The target is a polymerase beta nucleotidyltransferase domain-containing protein from Coriobacteriia, and the binder is a 124-residue nanobody.

Target sequence: MLTIEDIAEALREAVAPYDVRAGYLFGSFARGEEERQSDVDVRLECGHDVNYSDLLSMQELLEERLGRSVEIVTNPPEFMRPAFRKRIQQDEVLLYETA

Starting nanobody: EVQLVESGGGLVQPGGSLRLSCAASGFTFSAYNMGWFRQAPGQEREFVALIRTVLNRPDYSDSAKGRFTISRDNAKNTVYLQMNSLKPEDTGVYFCAADLEGYVRLRPERFEYWGQGTQVTVSS

The two are predicted to dock like this:
Amino acid sequence: MLTIEDIAEALREAVAPYDVRAGYLFGSFARGEEERQSDVDVRLECGHDVNYSDLLSMQELLEERLGRSVEIVTNPPEFMRPAFRKRIQQDEVLLYETA
Amino acid sequence: EVQLVESGGGLVQPGGSLRLSCAASGFTFSAYNMGWFRQAPGQEREFVALIRTVLNRPDYSDSAKGRFTISRDNAKNTVYLQMNSLKPEDTGVYFCAADLEGYVRLRPERFEYWGQGTQVTVSS
């Protein structure tokens, strides 16, 4: 059974080569409502030089390590729709943060 | 009421150029990632280009890289697609779309707002 600790470990490996400042789990895994085929949903706070190719590489590694679909979002909560922002802010679990 | 209105499509010969515009209203334009998708007859909508609010570099499909340039003007609430070196394979209806959450995997169903599209035809 995939655990939050497994996701955090995979995330640390996937983001290590890149300027990723923080990563948060949200969605069904963060709520404990995941099913067998549930996506892993992650929000990343990235430096402005992180590009699309970098993000795709992170997503691919995460999917390889976790054996399921991973969705990454990069917008800060203040840019998000109110309903989505509220859900994220209620559910988010910190997985990764640089010192 | 949210509106996205595309313009600038037309008929052009292979190797030609077109500049598409998408005028937006009814939402806080600067907060949204703005993108272009296209659809050829009998095909699914496919990603072309996206300009995000928080990342410095636009995203492009493999077919668009090096030929197309997306840009935005927040003062005019408008996003542009400069298309150069057009090929017959670029023929289709081009749609402007808006996304707020910033998903990395670009799927049409993730975009909340869509324009009606503008036809681009590349033919000799």
């Amino acid at each position: 059974m995939l655990t939050i600790e497994d996701i955090a470990e995979a995330l640390r490996e996937a983001v290590a080569p890149y300027d990723v400042r923080a990563g948060y789990l949200f969605g069904s895994f963060a709520r404990g409502e995941e099913e067998r085929q549930s996506d892993v949903d992650v929000r990343l706070e990235c430096g402005h030089d992180v590009n699309y190719s970098d993000l795709l590489s992170m997503q691919e590694l995460l999917e390889e390590r976790l054996g399921r679909s991973v969705e990454i979002v990069t917008n800060p909560p203040e840019f998000m729709r109110p309903a989505f922002r509220k859900r994220i802010q209620q559910d988010e679990v910190l997985l990764y943060e640089t010192a | 009421e949210v509106q996205l209105v595309e313009s600038g499509g037309g008929l052009v010969q292979p190797g030609g150029s077109l500049r598409l515009s998408c005028a937006a209203s009814g939402f806080t334009f600067s907060a949204y990632n703005m993108g272009w998708f296209r659809q050829a007859p009998g095909q699914e909508r496919e990603f072309v280009a996206l300009i995000r609010t928080v990342l410095n570099r636009p995203d492009y499909s493999d077919s668009a890289k090096g030929r197309f340039t997306i840009s935005r003007d927040n003062a005019k609430n408008t996003v542009y697609l400069q298309m150069n070196s057009l090929k017959p394979e670029d023929t289709g209806v081009y749609f402007c779309a808006a996304d707020l959450e910033g998903y990395v995997r670009l799927r049409p169903e993730r975009f909340e707002y869509w324009g009606q599209g503008t036809q681009v035809t590349v033919s000799s």

The target's site centers on a strand, V70 to V73, and the loop that follows it. Around these lie a helix carrying Y52, L55, Q59 and E63, a loop containing H48, and a patch formed by F79, M80, R81 and F84.

Numbering runs sequentially along each chain and follows no antibody scheme. Every structure and binding effect described here is computed, not measured. Each candidate is built on and compared with the current lead, initially the starting nanobody.

## Candidate 1: N56G, E101D, Y103G

Together, N56G, E101D and Y103G are predicted to weaken binding. In the lead's CDR3 loop, E101 forms a salt bridge with target R81, and Y103 lies against target E71 and V73. N56, in CDR2, only grazes the target's H48 loop. All three side chains shorten or vanish, so lost reach is plausible, but the variant has no reliable pose to check.

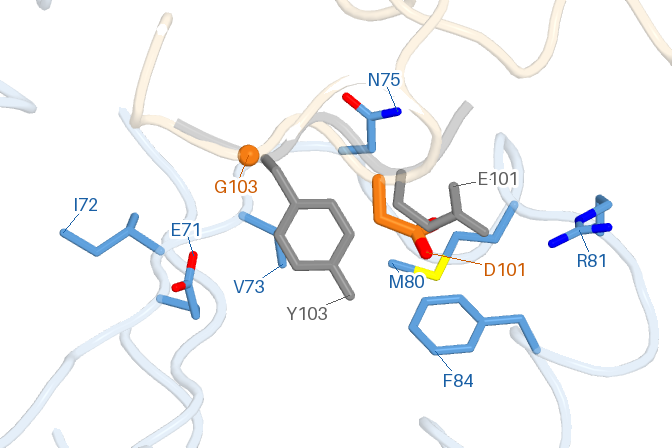
Binder mutations E101D and Y103G, with old side chains in gray, new ones in orange, and target residues including E71, V73 and R81 in blue. Dashes in these pictures mark polar contacts in a single prediction; the text counts only contacts that most of the models share.

## Candidate 2: R52F, L100I, G102A

R52F, L100I and G102A bring a predicted loss. The lead's R52 makes little contact, while L100 rests on target F79, M80 and R81, and G102 hydrogen-bonds through its backbone to target T74. An added methyl at 102 or earlier branching at 100 could crowd this close fit, though the variant cannot be placed with confidence.

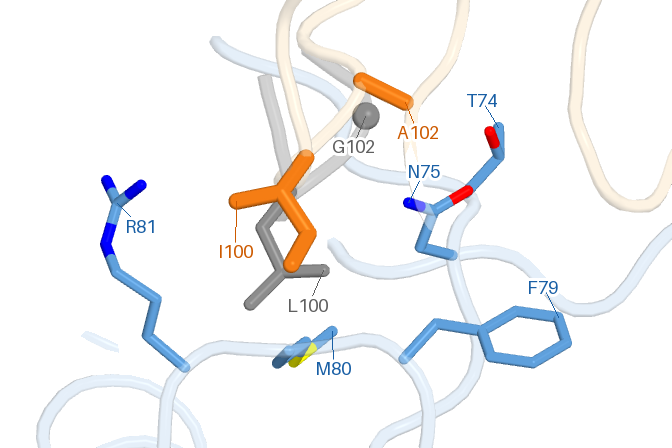
L100I and G102A beside target T74, N75, F79, M80 and R81.

## Candidate 3: A31M, V104S

With A31M and V104S, predicted binding is reduced. The lead's A31, in CDR1, only brushes the target, whereas V104 nestles among target Y52, L55 and I72. Small, polar serine seems a poor match for that hydrophobic cluster, but two mutations and an uncertain pose leave the cause open.

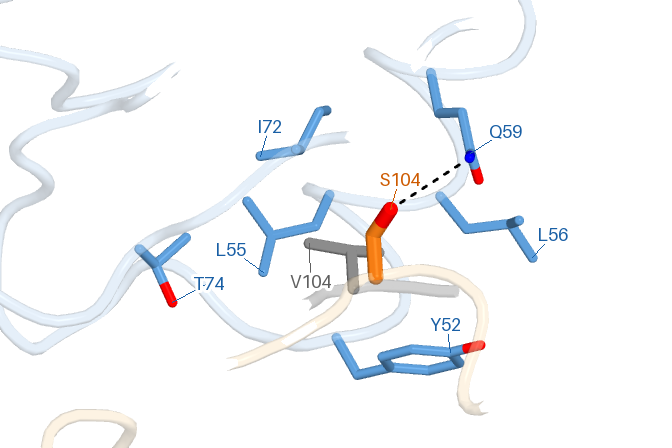
V104S with target residues including Y52, L55 and I72.

## Candidate 4: V104T

V104T alone is predicted to weaken binding. Threonine keeps valine's shape but trades a methyl for a hydroxyl. No dependable pose emerges, yet the likely explanation is the cost of burying a polar group against target Y52, L55 and I72. Matching the shape appears insufficient here.

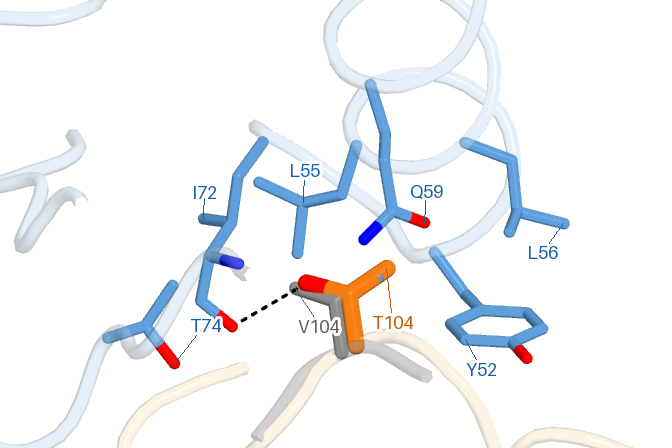
V104T amid target Y52, L55, L56, Q59 and I72.

## Candidate 5: R52I, Y103L, R105N

Combining R52I, Y103L and R105N gives a predicted loss. The lead's R105 forms salt bridges with target E63 and E71 and hydrogen-bonds to target S69 and V70. Asparagine is neutral and probably too short to span that network. The variant's placement is unresolved, and the other two mutations may contribute.

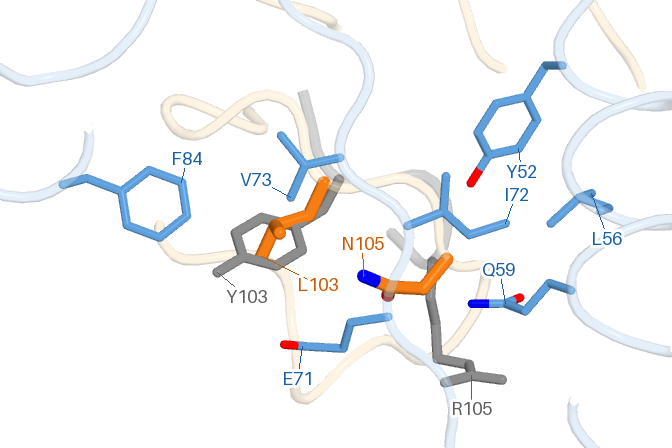
R105N and Y103L with target residues including Q59, E71 and V73.

## Candidate 6: Y103G

Y103G on its own leaves predicted binding essentially unchanged, and the lead keeps its tyrosine. Removing the ring gives up packing against target E71 and V73, and binder E101 loses its salt bridge to target R81. Meanwhile, binder T53 and N56 gain hydrogen bonds to target N75 and H48, which may compensate. Candidate 1's loss therefore probably involves N56G or E101D.

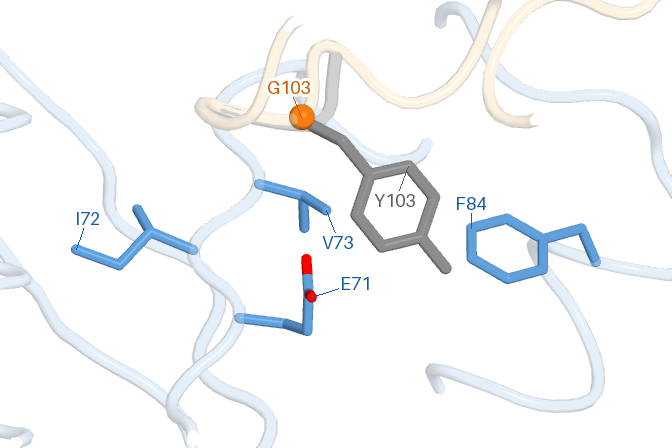
Y103G next to target E71, I72, V73 and F84.

## Candidate 7: D59G, R110S

Predicted binding drops with D59G and R110S. In the lead, D59 touches target Y52 and R110 pairs with the negative charge of target E71. Glycine and serine would be expected to give up both interactions, but no trustworthy pose confirms this, and their effects cannot be separated.

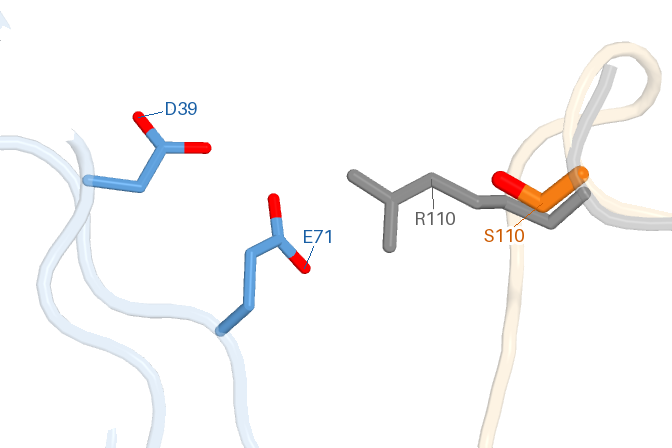
R110S, with the variant laid onto the earlier design's pose, shown with target D39 and E71.

## Candidate 8: L106N

The single mutation L106N produces a predicted loss. The lead's L106 only skims target Y52, and the variant lacks a reliable pose, so contacts do not explain the result. Leucine might help hold CDR3 in shape in a way that polar asparagine cannot.

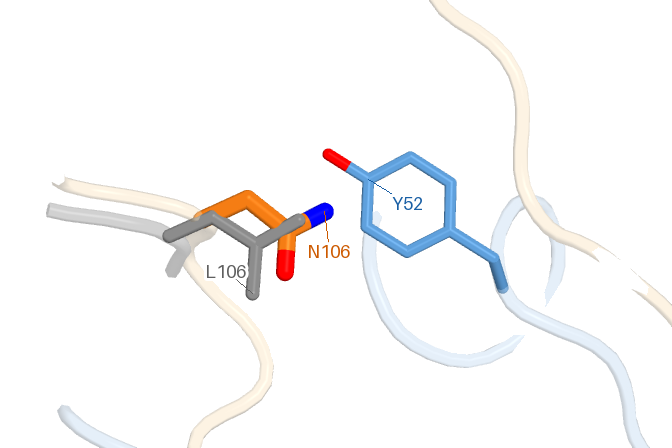
L106N alongside target Y52.

## Candidate 9: A31Y

A31Y is predicted to strengthen binding, and this candidate becomes the current lead. Alanine hardly reaches target F79, while the larger tyrosine settles against its ring. CDR2 also engages, with binder V54 hydrogen-bonding to target H48, and N56 to target H48 and D49. Filling the space beside F79 may help seat the neighboring binder loop.

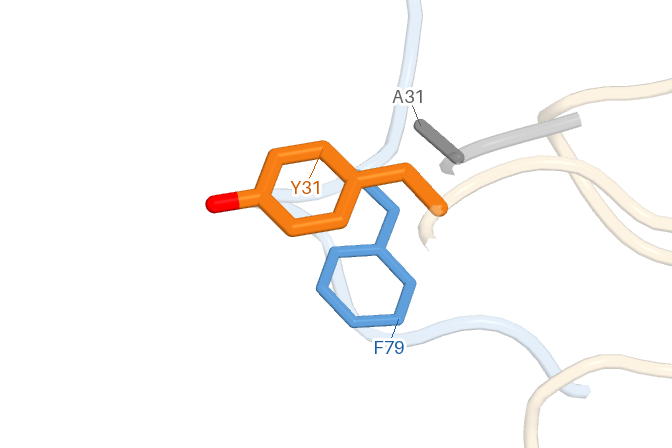
A31Y beside target F79.

## Candidate 10: E112Q

E112Q yields a large predicted gain and is carried forward. In the current lead, E112 lies against target R81 without the salt bridge it has in the starting design, and glutamine keeps that packing. Elsewhere, binder E101 gains a hydrogen bond to the backbone of target R81, and binder R105 meets target Q59 while releasing V70. Binder R57 also loses touch with target N51. These modest exchanges do not clearly explain so large an effect.

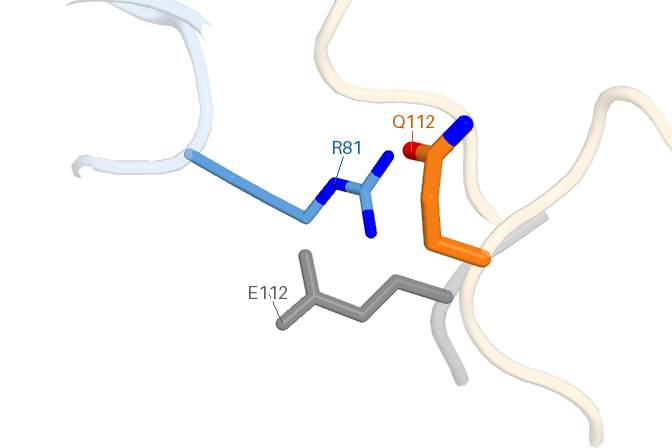
E112Q next to target R81.

## Candidate 11: R52M, Y103M

R52M with Y103M sharply reduces predicted binding. The lead's R52 lightly touches target Y52 and T74, and Y103 rests on target V73. Since removing the tyrosine ring is tolerated in candidate 6, suspicion falls on losing the arginine, perhaps a structural support. Methionine at 103 could bring its own problems, however, and there is no credible pose to decide.

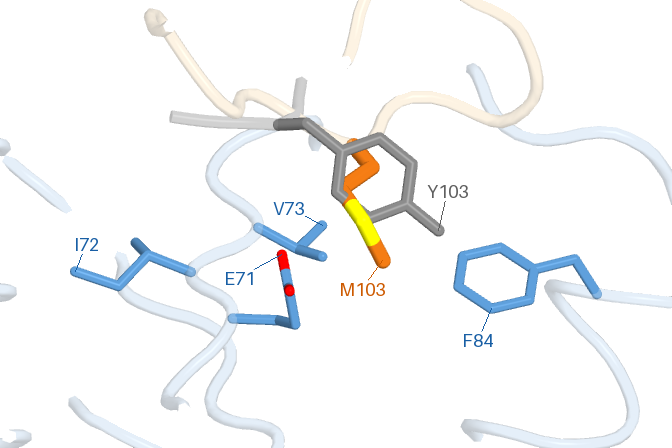
Y103M with target E71, I72, V73 and F84.

## Candidate 12: T53V, L55K

The CDR2 pair T53V and L55K causes a large predicted loss. Valine preserves threonine's contact with target F79. Lysine still touches target H48 but loses leucine's contact with target V50, and the backbone hydrogen bonds from binder V54 and N56 to H48 disappear. This pattern suggests that a charge at binder position 55 unseats the loop, although neither mutation is tested alone.

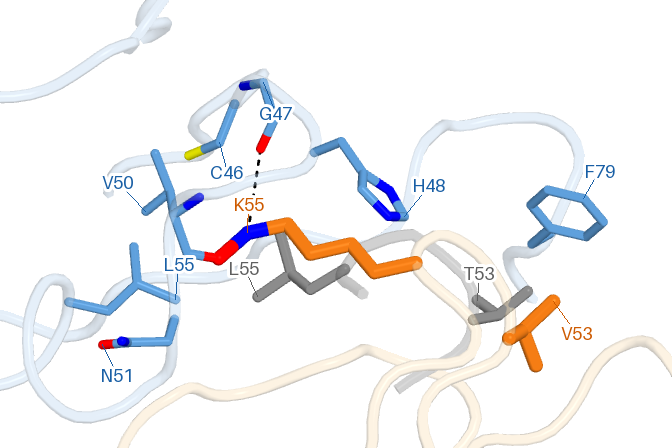
L55K and T53V with target residues including H48, V50 and F79.

## Candidate 13: L100E, E101L, Y103G

L100E, E101L and Y103G are predicted to weaken binding greatly. The salt bridge to target R81 moves from binder position 101 to 100, while L101 lies against target V73, M80 and F84. That looks like a fair trade, but the hydrogen bond to R81's backbone goes, as do the tyrosine's packing and several CDR2 contacts with target H48 and F79. Keeping a charge pair apparently cannot make up for disturbing its surroundings.

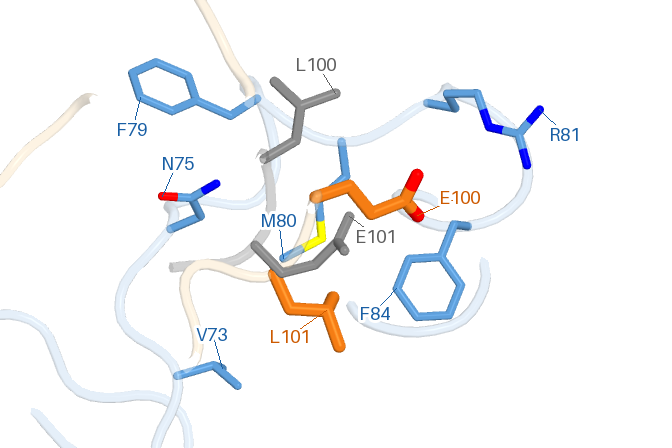
E101L and L100E among target V73, M80, R81 and F84.

## Candidate 14: Y31I, L100R, Q112D

With Y31I, L100R and Q112D, predicted binding is improved, and all three enter the lead. Binder I31 still covers target F79, so that contact needs no aromatic ring. Binder R100 stretches along target F79, M80 and R81, hydrogen-bonding to the backbones of the first two. Arginine can suit a spot near another arginine when backbone carbonyls are available as partners.

Binder D112 adds a salt bridge to target R81, and framework F47 meets target Y52, though binder L55 slips off target V50. No single mutation can claim the gain.

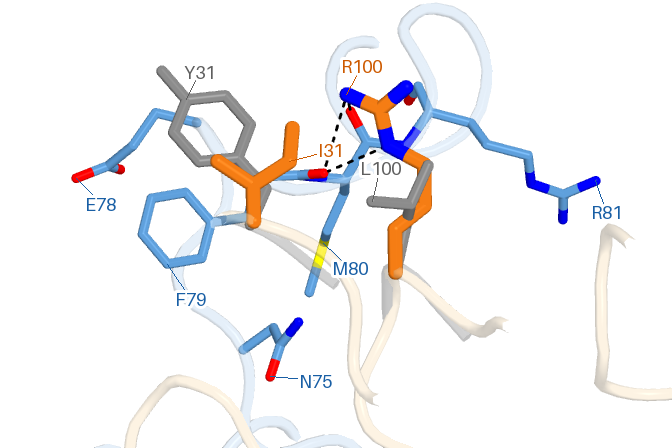
L100R and Y31I with target N75, E78, F79, M80 and R81.

## Candidate 15: E101M, Y103N, D112Q

A large predicted loss follows from E101M, Y103N and D112Q. They remove both acids that pair with target R81, along with the ring resting on target V73, and no convincing pose remains. Glutamine at 112 does well in candidate 10, so E101M, or neutralizing both acids at once, is a likelier cause. Y103N may also contribute.

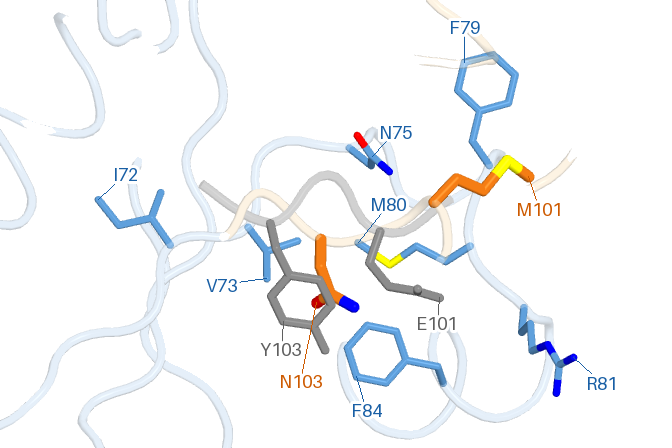
E101M and Y103N with target residues including V73, R81 and F84.

## Candidate 16: T53V, R105K

T53V and R105K together are predicted to strengthen binding, and both are kept. Binder K105 retains the contacts with target E63, S69 and Q59, though not the salt bridge to E71. Binder V53 stays against target F79, a hydrophobic partner that may suit valine better than threonine. Binder R52 now reaches target L55 and binder L55 regains target V50, while binder V54 leaves F79. The credit cannot be divided, but the result points further toward L55K as the trouble in candidate 12.

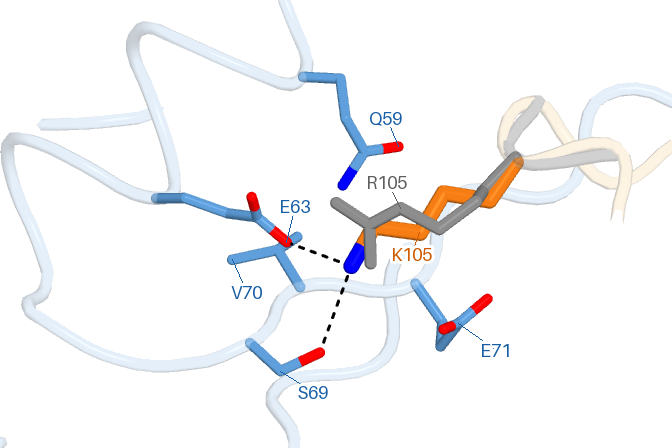
R105K among target Q59, E63, S69, V70 and E71.

## What this target wants

Candidate 16 is the best design overall, with a large predicted gain over the start. It differs from the starting nanobody by A31I, T53V, L100R, R105K and E112D.

Final nanobody: EVQLVESGGGLVQPGGSLRLSCAASGFTFSIYNMGWFRQAPGQEREFVALIRVVLNRPDYSDSAKGRFTISRDNAKNTVYLQMNSLKPEDTGVYFCAADREGYVKLRPERFDYWGQGTQVTVSS

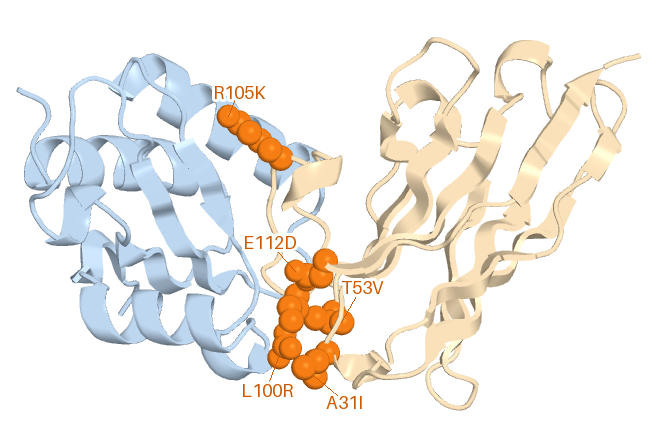
The whole final complex, with the target in pale blue, the binder in pale orange, and side chains that differ from the start as orange spheres.

The predictions favor a CDR3 whose backbone, through positions 100, 101, 102 and 104, hydrogen-bonds to target I72, T74 and N75. Every lead keeps glycine at 102 and hydrophobic side chains at 104 and 106, near target Y52 and L55.

Around that core, the favored design matches charges. Binder E101 and D112 pair with target R81, while K105 and R110 meet target E63 and E71. Binder R100 adds hydrogen bonds to the target's backbone. Position 112 also does well as neutral glutamine, and the ring at 103 appears dispensable, at least in the starting design.

In the other loops, the predictions favor covering target F79 with tyrosine or isoleucine at 31 and valine at 53, and keeping leucine at binder 55 against target H48 and V50.

The clearest things to avoid are polar replacements at binder 104 and 106, each a predicted loss on its own. Evidence from combined mutations also argues against a charge at 55, losing the positive charge at 105 or 110, and replacing binder R52, E101 or G102.